How does a nanobody grip a site that mixes greasy helical surface, exposed backbone and a scattering of acidic side chains? Nonpolar groups need cover, while every polar group taken out of water needs a new partner. That is the problem posed here by a TIGR03086 family protein from Agrococcus. Every structure and binding effect below is a computer prediction, not a measurement.

Target sequence: MVTARERYLQALDLFSAEARAGADRLGLPSACSDWSIADVVRHVSGVQAEHGGAALLGGDPGSEEREHLEIMDPGGDFEAVERWEDLAAQLRSAAHTAVEERFAALALPTLDMALHAWDVRWASARVGLSGNLEFPADLLEWMEAFRDSADEAAVRRPGIFDAPIEPPAGATRSERLVAWAGRDPRAGMRPRADSVPVPTDAS

Starting nanobody: QVQLVESGGGLVQAEGSLRLSCLVSGDGFRLFNSGWYRQAPGKQREFVARIMGQIYTSYADSVRGRFTISKDNSKKTLYLQMGSLQPEDTAVYYCRLGFGEDYWGQGTQVTVSS

Computed backbone of the complex, before any changes:
């Protein structure tokens, strides 16, 4: 059974691997509406700089200190993965030294990284370069437990998760989870009646 | 071995400015989690500012707009430019650096007279 620290580190590594894998196609649409791979990477970077930084490197545990994030030189799409890699290395370092209690605030940032890793991989899967992401077993079990205990009204607020989508027949556990989070796990994958299934547009 | 030398503290009049420096020895400075914290008498140590990922700076709301954190990788130095200082900014200021391990300076006193 993994700790919250270990889950955060797993999600960091998972997202880093997917961002790196997509680094030569950063302009492709992701599974997030209107977001390219680069946009997802920049979003995750901002979330983790703000919330990861505050949890791991902020005031003492239990502090009510508020923080204000600024971005000095964000660069363009080309820099997105390098900027993420620099940040992730520093968050990984902080995660190794922080006391375990600090990770209680990181459940949603952990989930954000994991779900957005799926969103990034989807872009490559849509163009035939891979399959969709299947979450590592330990992380998936935790994400399912989060889902099962979630306050539906809270998670459906704007900016969190869109309404759940009915999973396709034969869906994997990972596909059922992302469908709960408002992603269509088979979007753009409509087989033709008389041909081998072909990729379709993400929409 | 990582060693930190803090400097730049002192006594300043309200509305004045100070620039704190934290000179860091050792390799890998670019990769360090880099931040400033402060502790006023009788209070818990609190976060002031940090740099992460080269481009992300975060500030406590109490110093937002008045303090600026920066670093110079070639000089291995972390800075805190403090402007519009008020008596409530009086504290011992510490730099904090982390890569693999967490390092703290011994602190530098900043005193703002009213």
């Amino acid at each position: 059974m993994v700790t919250a620290r270990e889950r955060y580190l797993q999600a960091l590594d998972l997202f880093s691997a997917e961002a790196r894998a997509g680094a030569d196609r950063l302009g492709l649409p992701s599974a997030c509406s209107d977001w390219s791979i680069a946009d997802v990477v920049r979003h995750v970077s901002g979330v983790q700089a703000e919330h990861g930084g505050a949890a791991l490197l902020g005031g003492d545990p239990g502090s009510e200190e508020r923080e204000h994030l600024e971005i000095m030189d964000p660069g363009g799409d080309f820099e997105a993965v390098e900027r993420w890699e620099d940040l992730a290395a520093q968050l990984r370092s902080a995660a190794h030294t922080a006391v375990e209690e600090r990770f209680a605030a990181l459940a949603l940032p952990t989930l954000d990284m994991a779900l957005h890793a799926w969103d990034v991989r989807w872009a490559s899967a849509r163009v035939g370069l891979s399959g969709n992401l299947e979450f590592p077993a330990d992380l998936l079990e935790w994400m399912e437990a989060f889902r099962d205990s979630a306050d539906e009204a809270a998670v459906r607020r704007p900016g969190i998760f869109d309404a759940p989508i009915e999973p396709p027949a034969g869906a994997t556990r990972s596909e059922r989870l992302v469908a709960w989070a408002g992603r269509d796990p088979r979007a753009g994958m409509r087989p033709r009646a008389d041909s081998v299934p072909v990729p379709t547009d993400a929409s | 071995q990582v060693q930190l030398v803090e400097s730049g503290g002192g006594l300043v009049q309200a509305e004045g400015s100070l620039r704190l420096s934290c000179l860091v020895s050792g390799d890998g400075f670019r990769l360090f989690n880099s931040g400033w914290y402060r502790q006023a008498p009788g209070k818990q140590r609190e976060f002031v500012a940090r740099i992460m990922g080269q481009i992300y700076t975060s500030y406590a709301d109490s110093v937002r707009g008045r303090f600026t954190i920066s670093k110079d990788n070639s000089k291995k130095t972390l800075y805190l430019q403090m402007g519009s200082l008020q008596p409530e900014d009086t504290a011992v200021y510490y730099c904090r650096l982390g890569f693999g391990e967490d390092y703290w300076g011994q602190g530098t006193q900043v005193t703002v007279s009213s």

Numbering runs sequentially along each chain, without an antibody scheme. In the starting model, the nanobody's CDR2 and the framework after it pair with target backbone between Arg66 and Met72, while CDR1 and CDR3 meet the helix carrying the target's Gln90. Each mutant is compared with the parent sequence, meaning the best design so far. All substitutions are in the nanobody.

What does T57Y, an aromatic ring in CDR2, do?

Result: It is expected to help, and this mutant becomes the parent sequence. Like threonine, Tyr57 makes a backbone hydrogen bond with the target's Glu70 and rests against its Met72. The new contacts are in the framework, where Tyr37 meets target Gly59 and Arg45 pairs with the backbone of target Asp60. The ring may settle the whole nanobody differently, though its local contacts do not explain the gain.

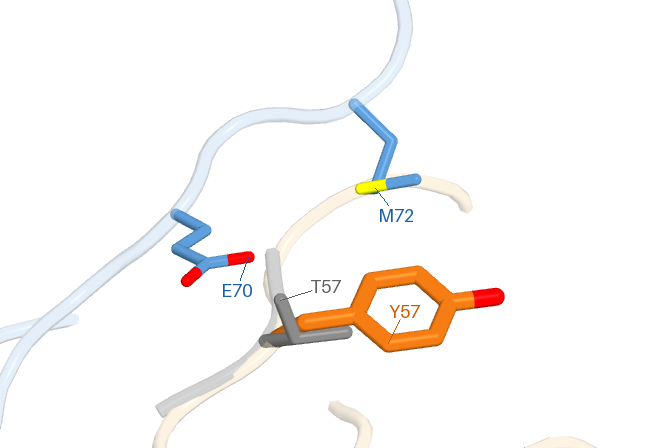
T57Y beside target Glu70 and Met72, with the old side chain gray, the new one orange and target residues blue. Only one of the repeated predictions is pictured each time, with dashes for its possible hydrogen bonds; the text goes by what most predictions agree on, which may be fewer bonds.

How does R30I in CDR1 fare?

Result: The prediction is that it is very damaging. Arg30 forms a salt bridge with the target's Asp86, which isoleucine cannot do, and the mutant finds no convincing binding mode. The charge pair probably anchors this loop.

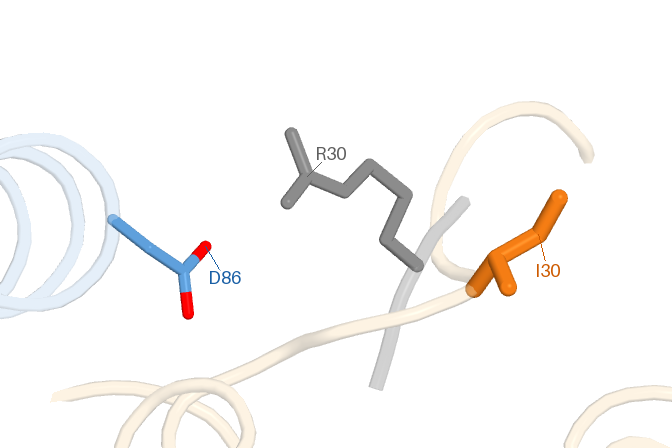
R30I laid onto the parent's pose, near target Asp86.

What about R50Y in CDR2?

Result: This substitution is expected to hurt badly. Arg50 lies against the target's Gly53 and Leu57, hydrogen-bonds to that leucine's backbone and forms a salt bridge with target Glu67. Tyrosine offers a rigid, neutral ring in place of a flexible cation, and the complex can no longer be modelled reliably.

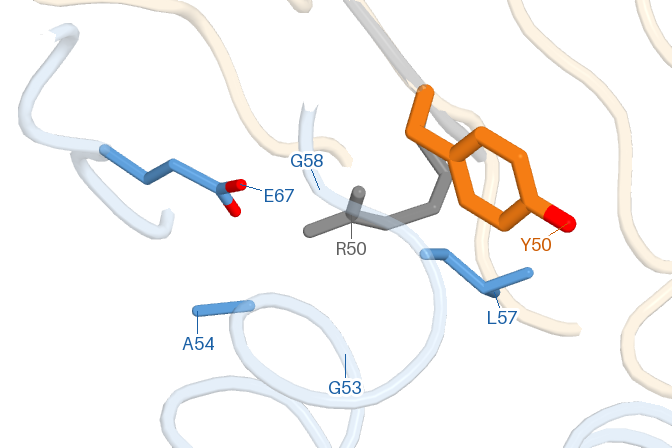
R50Y overlaid on the parent's pose, with target Gly53, Leu57 and Glu67.

What happens when N33Q lengthens a CDR1 side chain?

Result: Severe damage is predicted. Asn33 sits against the target's Leu57 and Gln90 and hydrogen-bonds to the Gln90 backbone. Glutamine keeps the amide, yet its placement on the target becomes uncertain, suggesting little room for an extra methylene.

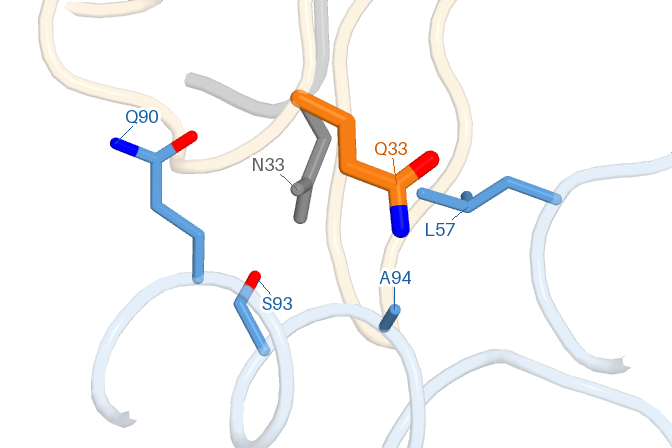
N33Q placed on the parent's pose, among target Leu57, Gln90 and Ala94.

How does F32Y/D102F, spanning CDR1 and CDR3, perform?

Result: The pair is expected to hurt greatly. In the parent sequence, Phe32 only grazes the target's Gln90, and Asp102 its Thr97. No dependable complex emerges once both grow larger. Such faint contacts do not explain the loss, and neither substitution can be singled out.

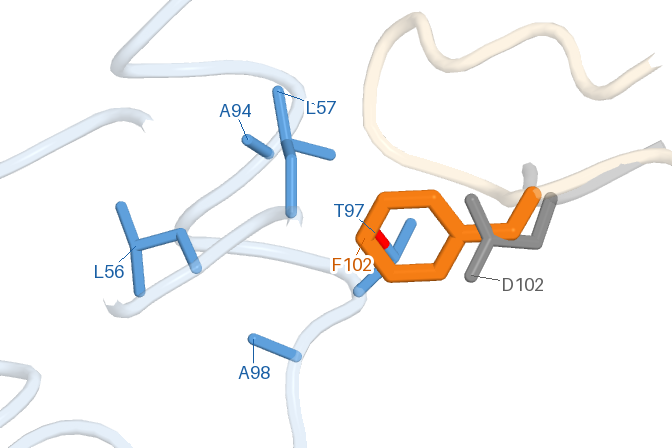
D102F superimposed on the parent's pose, near target Leu57, Ala94 and Thr97.

And I51V/D102P, in CDR2 and CDR3?

Result: These are predicted to be tolerated, with essentially no change, so the parent sequence stays. Ile51 has no consistent target contact, and Val51 just brushes target Gln90. Pro102 gives up the aspartate's faint touch on target Thr97. The nanobody's Asn33 also loses its hydrogen bond to the Gln90 backbone, which hints that this bond is dispensable.

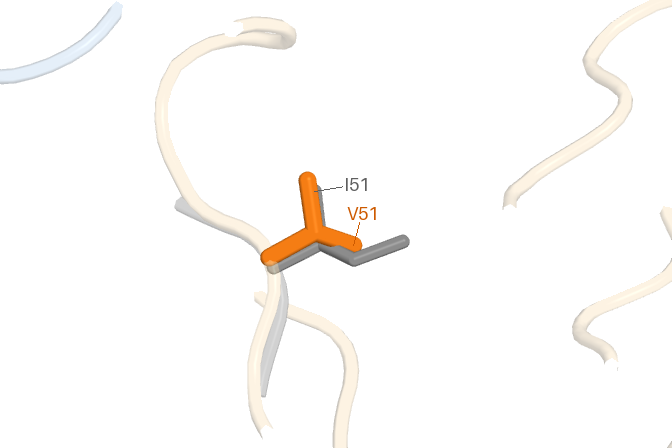
I51V, with no target residue close enough to be drawn.

What comes of I51L/G100S in the same loops?

Result: Together they are predicted to be highly damaging. Gly100 hydrogen-bonds through its backbone to the target's Ser93, while Ile51 has no steady partner there. The mutant has no well-defined position on the target. Serine might restrict a backbone shape that glycine allows, but leucine could also disturb the nanobody's own packing.

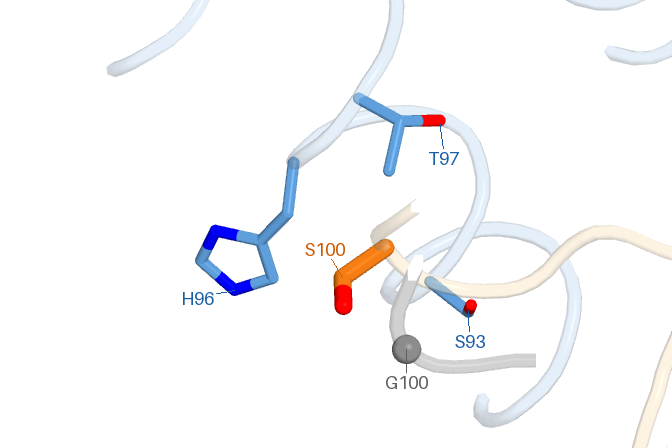
G100S laid onto the parent's pose, near target Ser93, His96 and Thr97.

How about Y57K/G100N, again in CDR2 and CDR3?

Result: This mutant is expected to hurt binding severely. It removes the ring beside target Met72 and puts a side chain on the glycine that bonds to target Ser93. Lysine could in principle pair with target Glu70, but no trustworthy arrangement appears. Both mutants that replace Gly100 fare poorly, though each carries another substitution.

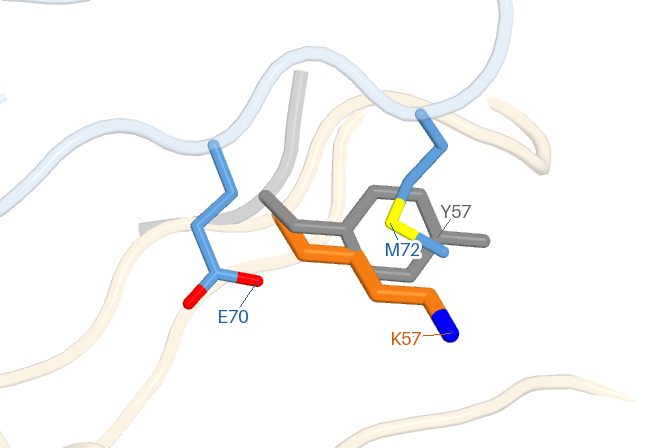
Y57K overlaid on the parent's pose, beside target Glu70 and Met72.

What does R50M do in CDR2?

Result: It is predicted to be very damaging, and leaves the binding mode unresolved. Methionine is long and flexible like arginine, but cannot supply the hydrogen bond to target Leu57 or the salt bridge to target Glu67. Taken with R50Y, this suggests that the charged tip matters and bulk alone is not enough.

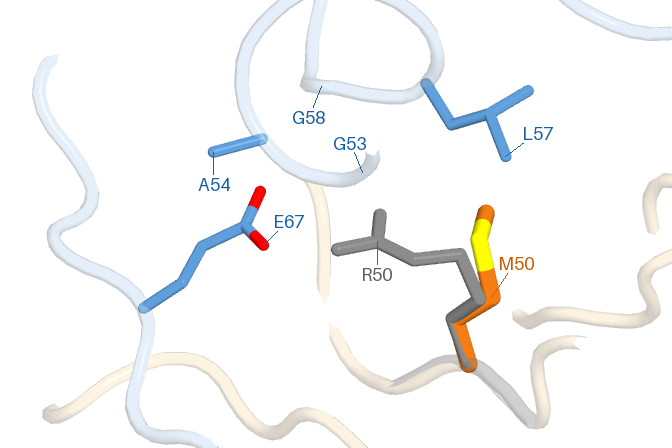
R50M placed on the parent's pose, with target Gly53, Leu57 and Glu67.

Where does Q54N/Y57T, within CDR2, lead?

Result: The combination is expected to hurt substantially. Gln54 skims the target's Glu82 and Asp86, and the shorter Asn54 skims only Asp86. Thr57 keeps its contacts with target Glu70 and Met72, but the nanobody shifts and loses the framework contacts with target Gly59 and Asp60. That mirrors T57Y and fits a role for the ring in positioning, although Q54N may contribute.

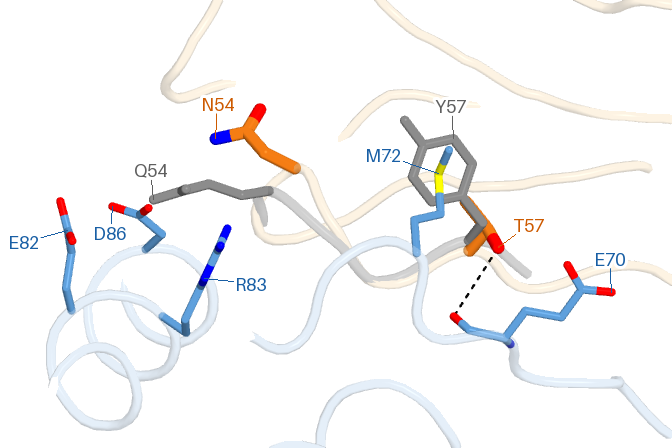
Q54N/Y57T, with target Glu70, Met72, Glu82 and Asp86.

What about another CDR2 pair, I55S/Y57T?

Result: Heavy damage is predicted. Ile55 nestles against the target's Ile71, Asp73 and Arg83 and pairs with the backbone of its Met72. With smaller, polar side chains at both positions, the model cannot place the nanobody with confidence. Lost nonpolar cover is a plausible cause, but the serine's share is unknown.

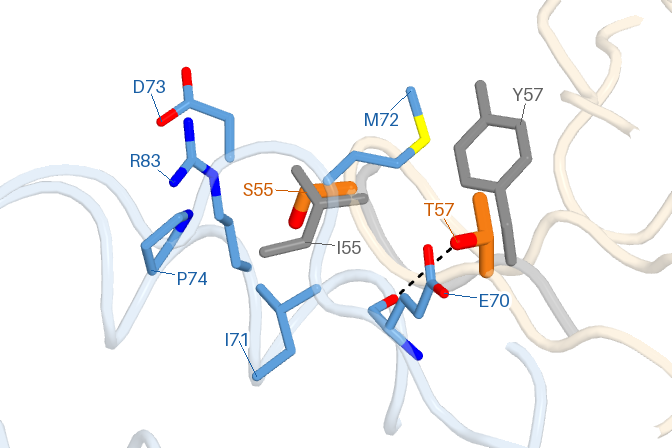
I55S/Y57T, near target Ile71, Met72, Asp73 and Arg83.

How does Y56L/G98S, in CDR2 and CDR3, turn out?

Result: It is expected to hurt a great deal, and yields no reliable complex. Tyr56 fits among the target's Ser45, Ala49, Leu69, Ile71 and Leu87, whereas Gly98 makes only glancing contact with its Ser93. Leucine may underfill the tyrosine's pocket, though this mutant cannot separate that from the serine's effect.

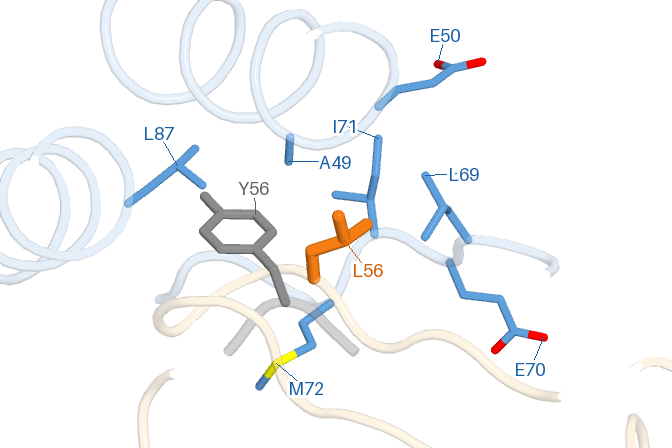
Y56L, with target Ala49, Leu69, Ile71 and Leu87.

What follows from N33A/G98F, in CDR1 and CDR3?

Result: The pair is predicted to be advantageous, and both substitutions join Tyr57 in the parent sequence. Phe98 spreads over the target's Leu57, Ser93, Ala94 and Thr97, a patch glycine left largely bare. Ala33 gives up the asparagine's hydrogen bond and only brushes target Leu57 and Gln90.

Nearby, the nanobody's Phe32 and Phe99 engage target Gln90, and its Arg96 bonds to the backbone of target Leu57. Its Phe47 loses contact with target Gly58, and its Ser62 loses a hydrogen bond to target Glu65. Alanine may make room for the ring, in keeping with the crowding suspected for N33Q, but neither substitution is tested alone.

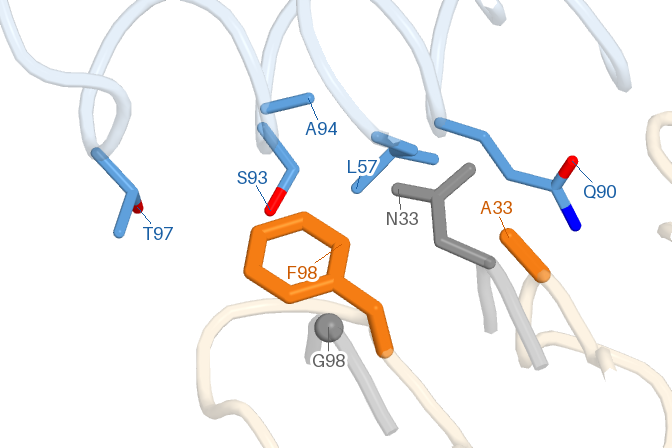
N33A/G98F, against target Leu57, Gln90, Ser93, Ala94 and Thr97.

How does Y56M in CDR2 compare?

Result: By itself, it is predicted to be severely damaging. Methionine replaces the ring held among target Ala49, Leu69, Ile71 and Leu87, and no convincing fit remains. Since the leucine mutant also fares badly, this pocket probably needs tyrosine's broad, flat shape or its hydroxyl as well as nonpolar surface.

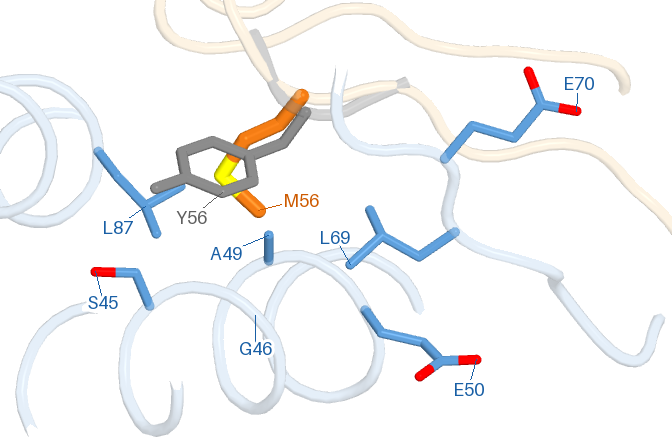
Y56M superimposed on the parent's pose, among target Ser45, Ala49, Leu69 and Leu87.

What is the effect of I55D/Y59S in CDR2?

Result: This mutant is expected to hurt considerably. Asp55 keeps the backbone pairing with target Met72 and gains a salt bridge to target Arg83, but leaves target Ile71 and sits beside the negatively charged target Asp73. Ser59 still pairs with target His68 but loses tyrosine's contact with target Glu70.

The nanobody's Tyr56 gains contact with target Gly46, while its Arg45 loses hydrogen bonds to target Asp60 and its Glu46 leaves target Glu65. A new salt bridge apparently cannot offset these losses, whichever substitution drives them.

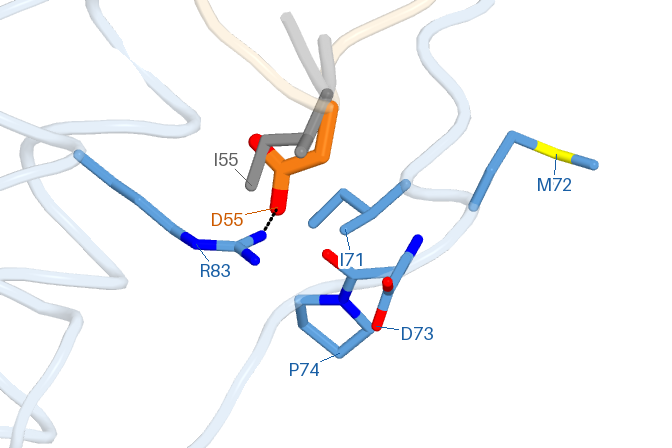
I55D, near target Ile71, Met72, Asp73 and Arg83.

The best design overall is N33A/T57Y/G98F, which is predicted to bind far better than the starting nanobody, with a confidently modelled interface.

Final sequence: QVQLVESGGGLVQAEGSLRLSCLVSGDGFRLFASGWYRQAPGKQREFVARIMGQIYYSYADSVRGRFTISKDNSKKTLYLQMGSLQPEDTAVYYCRLFFGEDYWGQGTQVTVSS

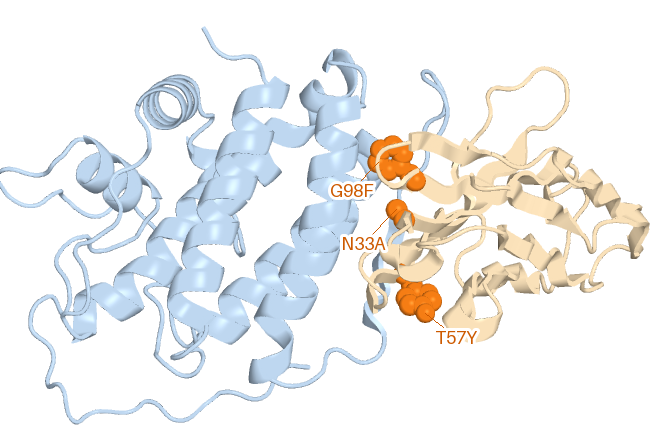
The final complex, with the target pale blue, the nanobody pale orange and side chains that differ from the start as orange spheres.

So what does this target want? The predictions favor a binder that pairs backbone to backbone with the target's Arg66, His68, Glu70 and Met72, and covers the nonpolar surface alongside. In this nanobody, that means Tyr56 in the pocket by target Leu87, Tyr57 against target Met72, and probably Ile55 and Tyr59 on either side. They also favor Arg30 facing target Asp86, Arg50 facing target Glu67, and Phe98 over the patch around target Leu57 and Ala94, together with a small Ala33.

The models argue against neutralizing either arginine, lengthening residue 33 or swapping Tyr56 for a non-aromatic side chain. With less certainty, since the evidence comes from paired substitutions, they also discourage polar residues at 55 and any replacement of Gly100.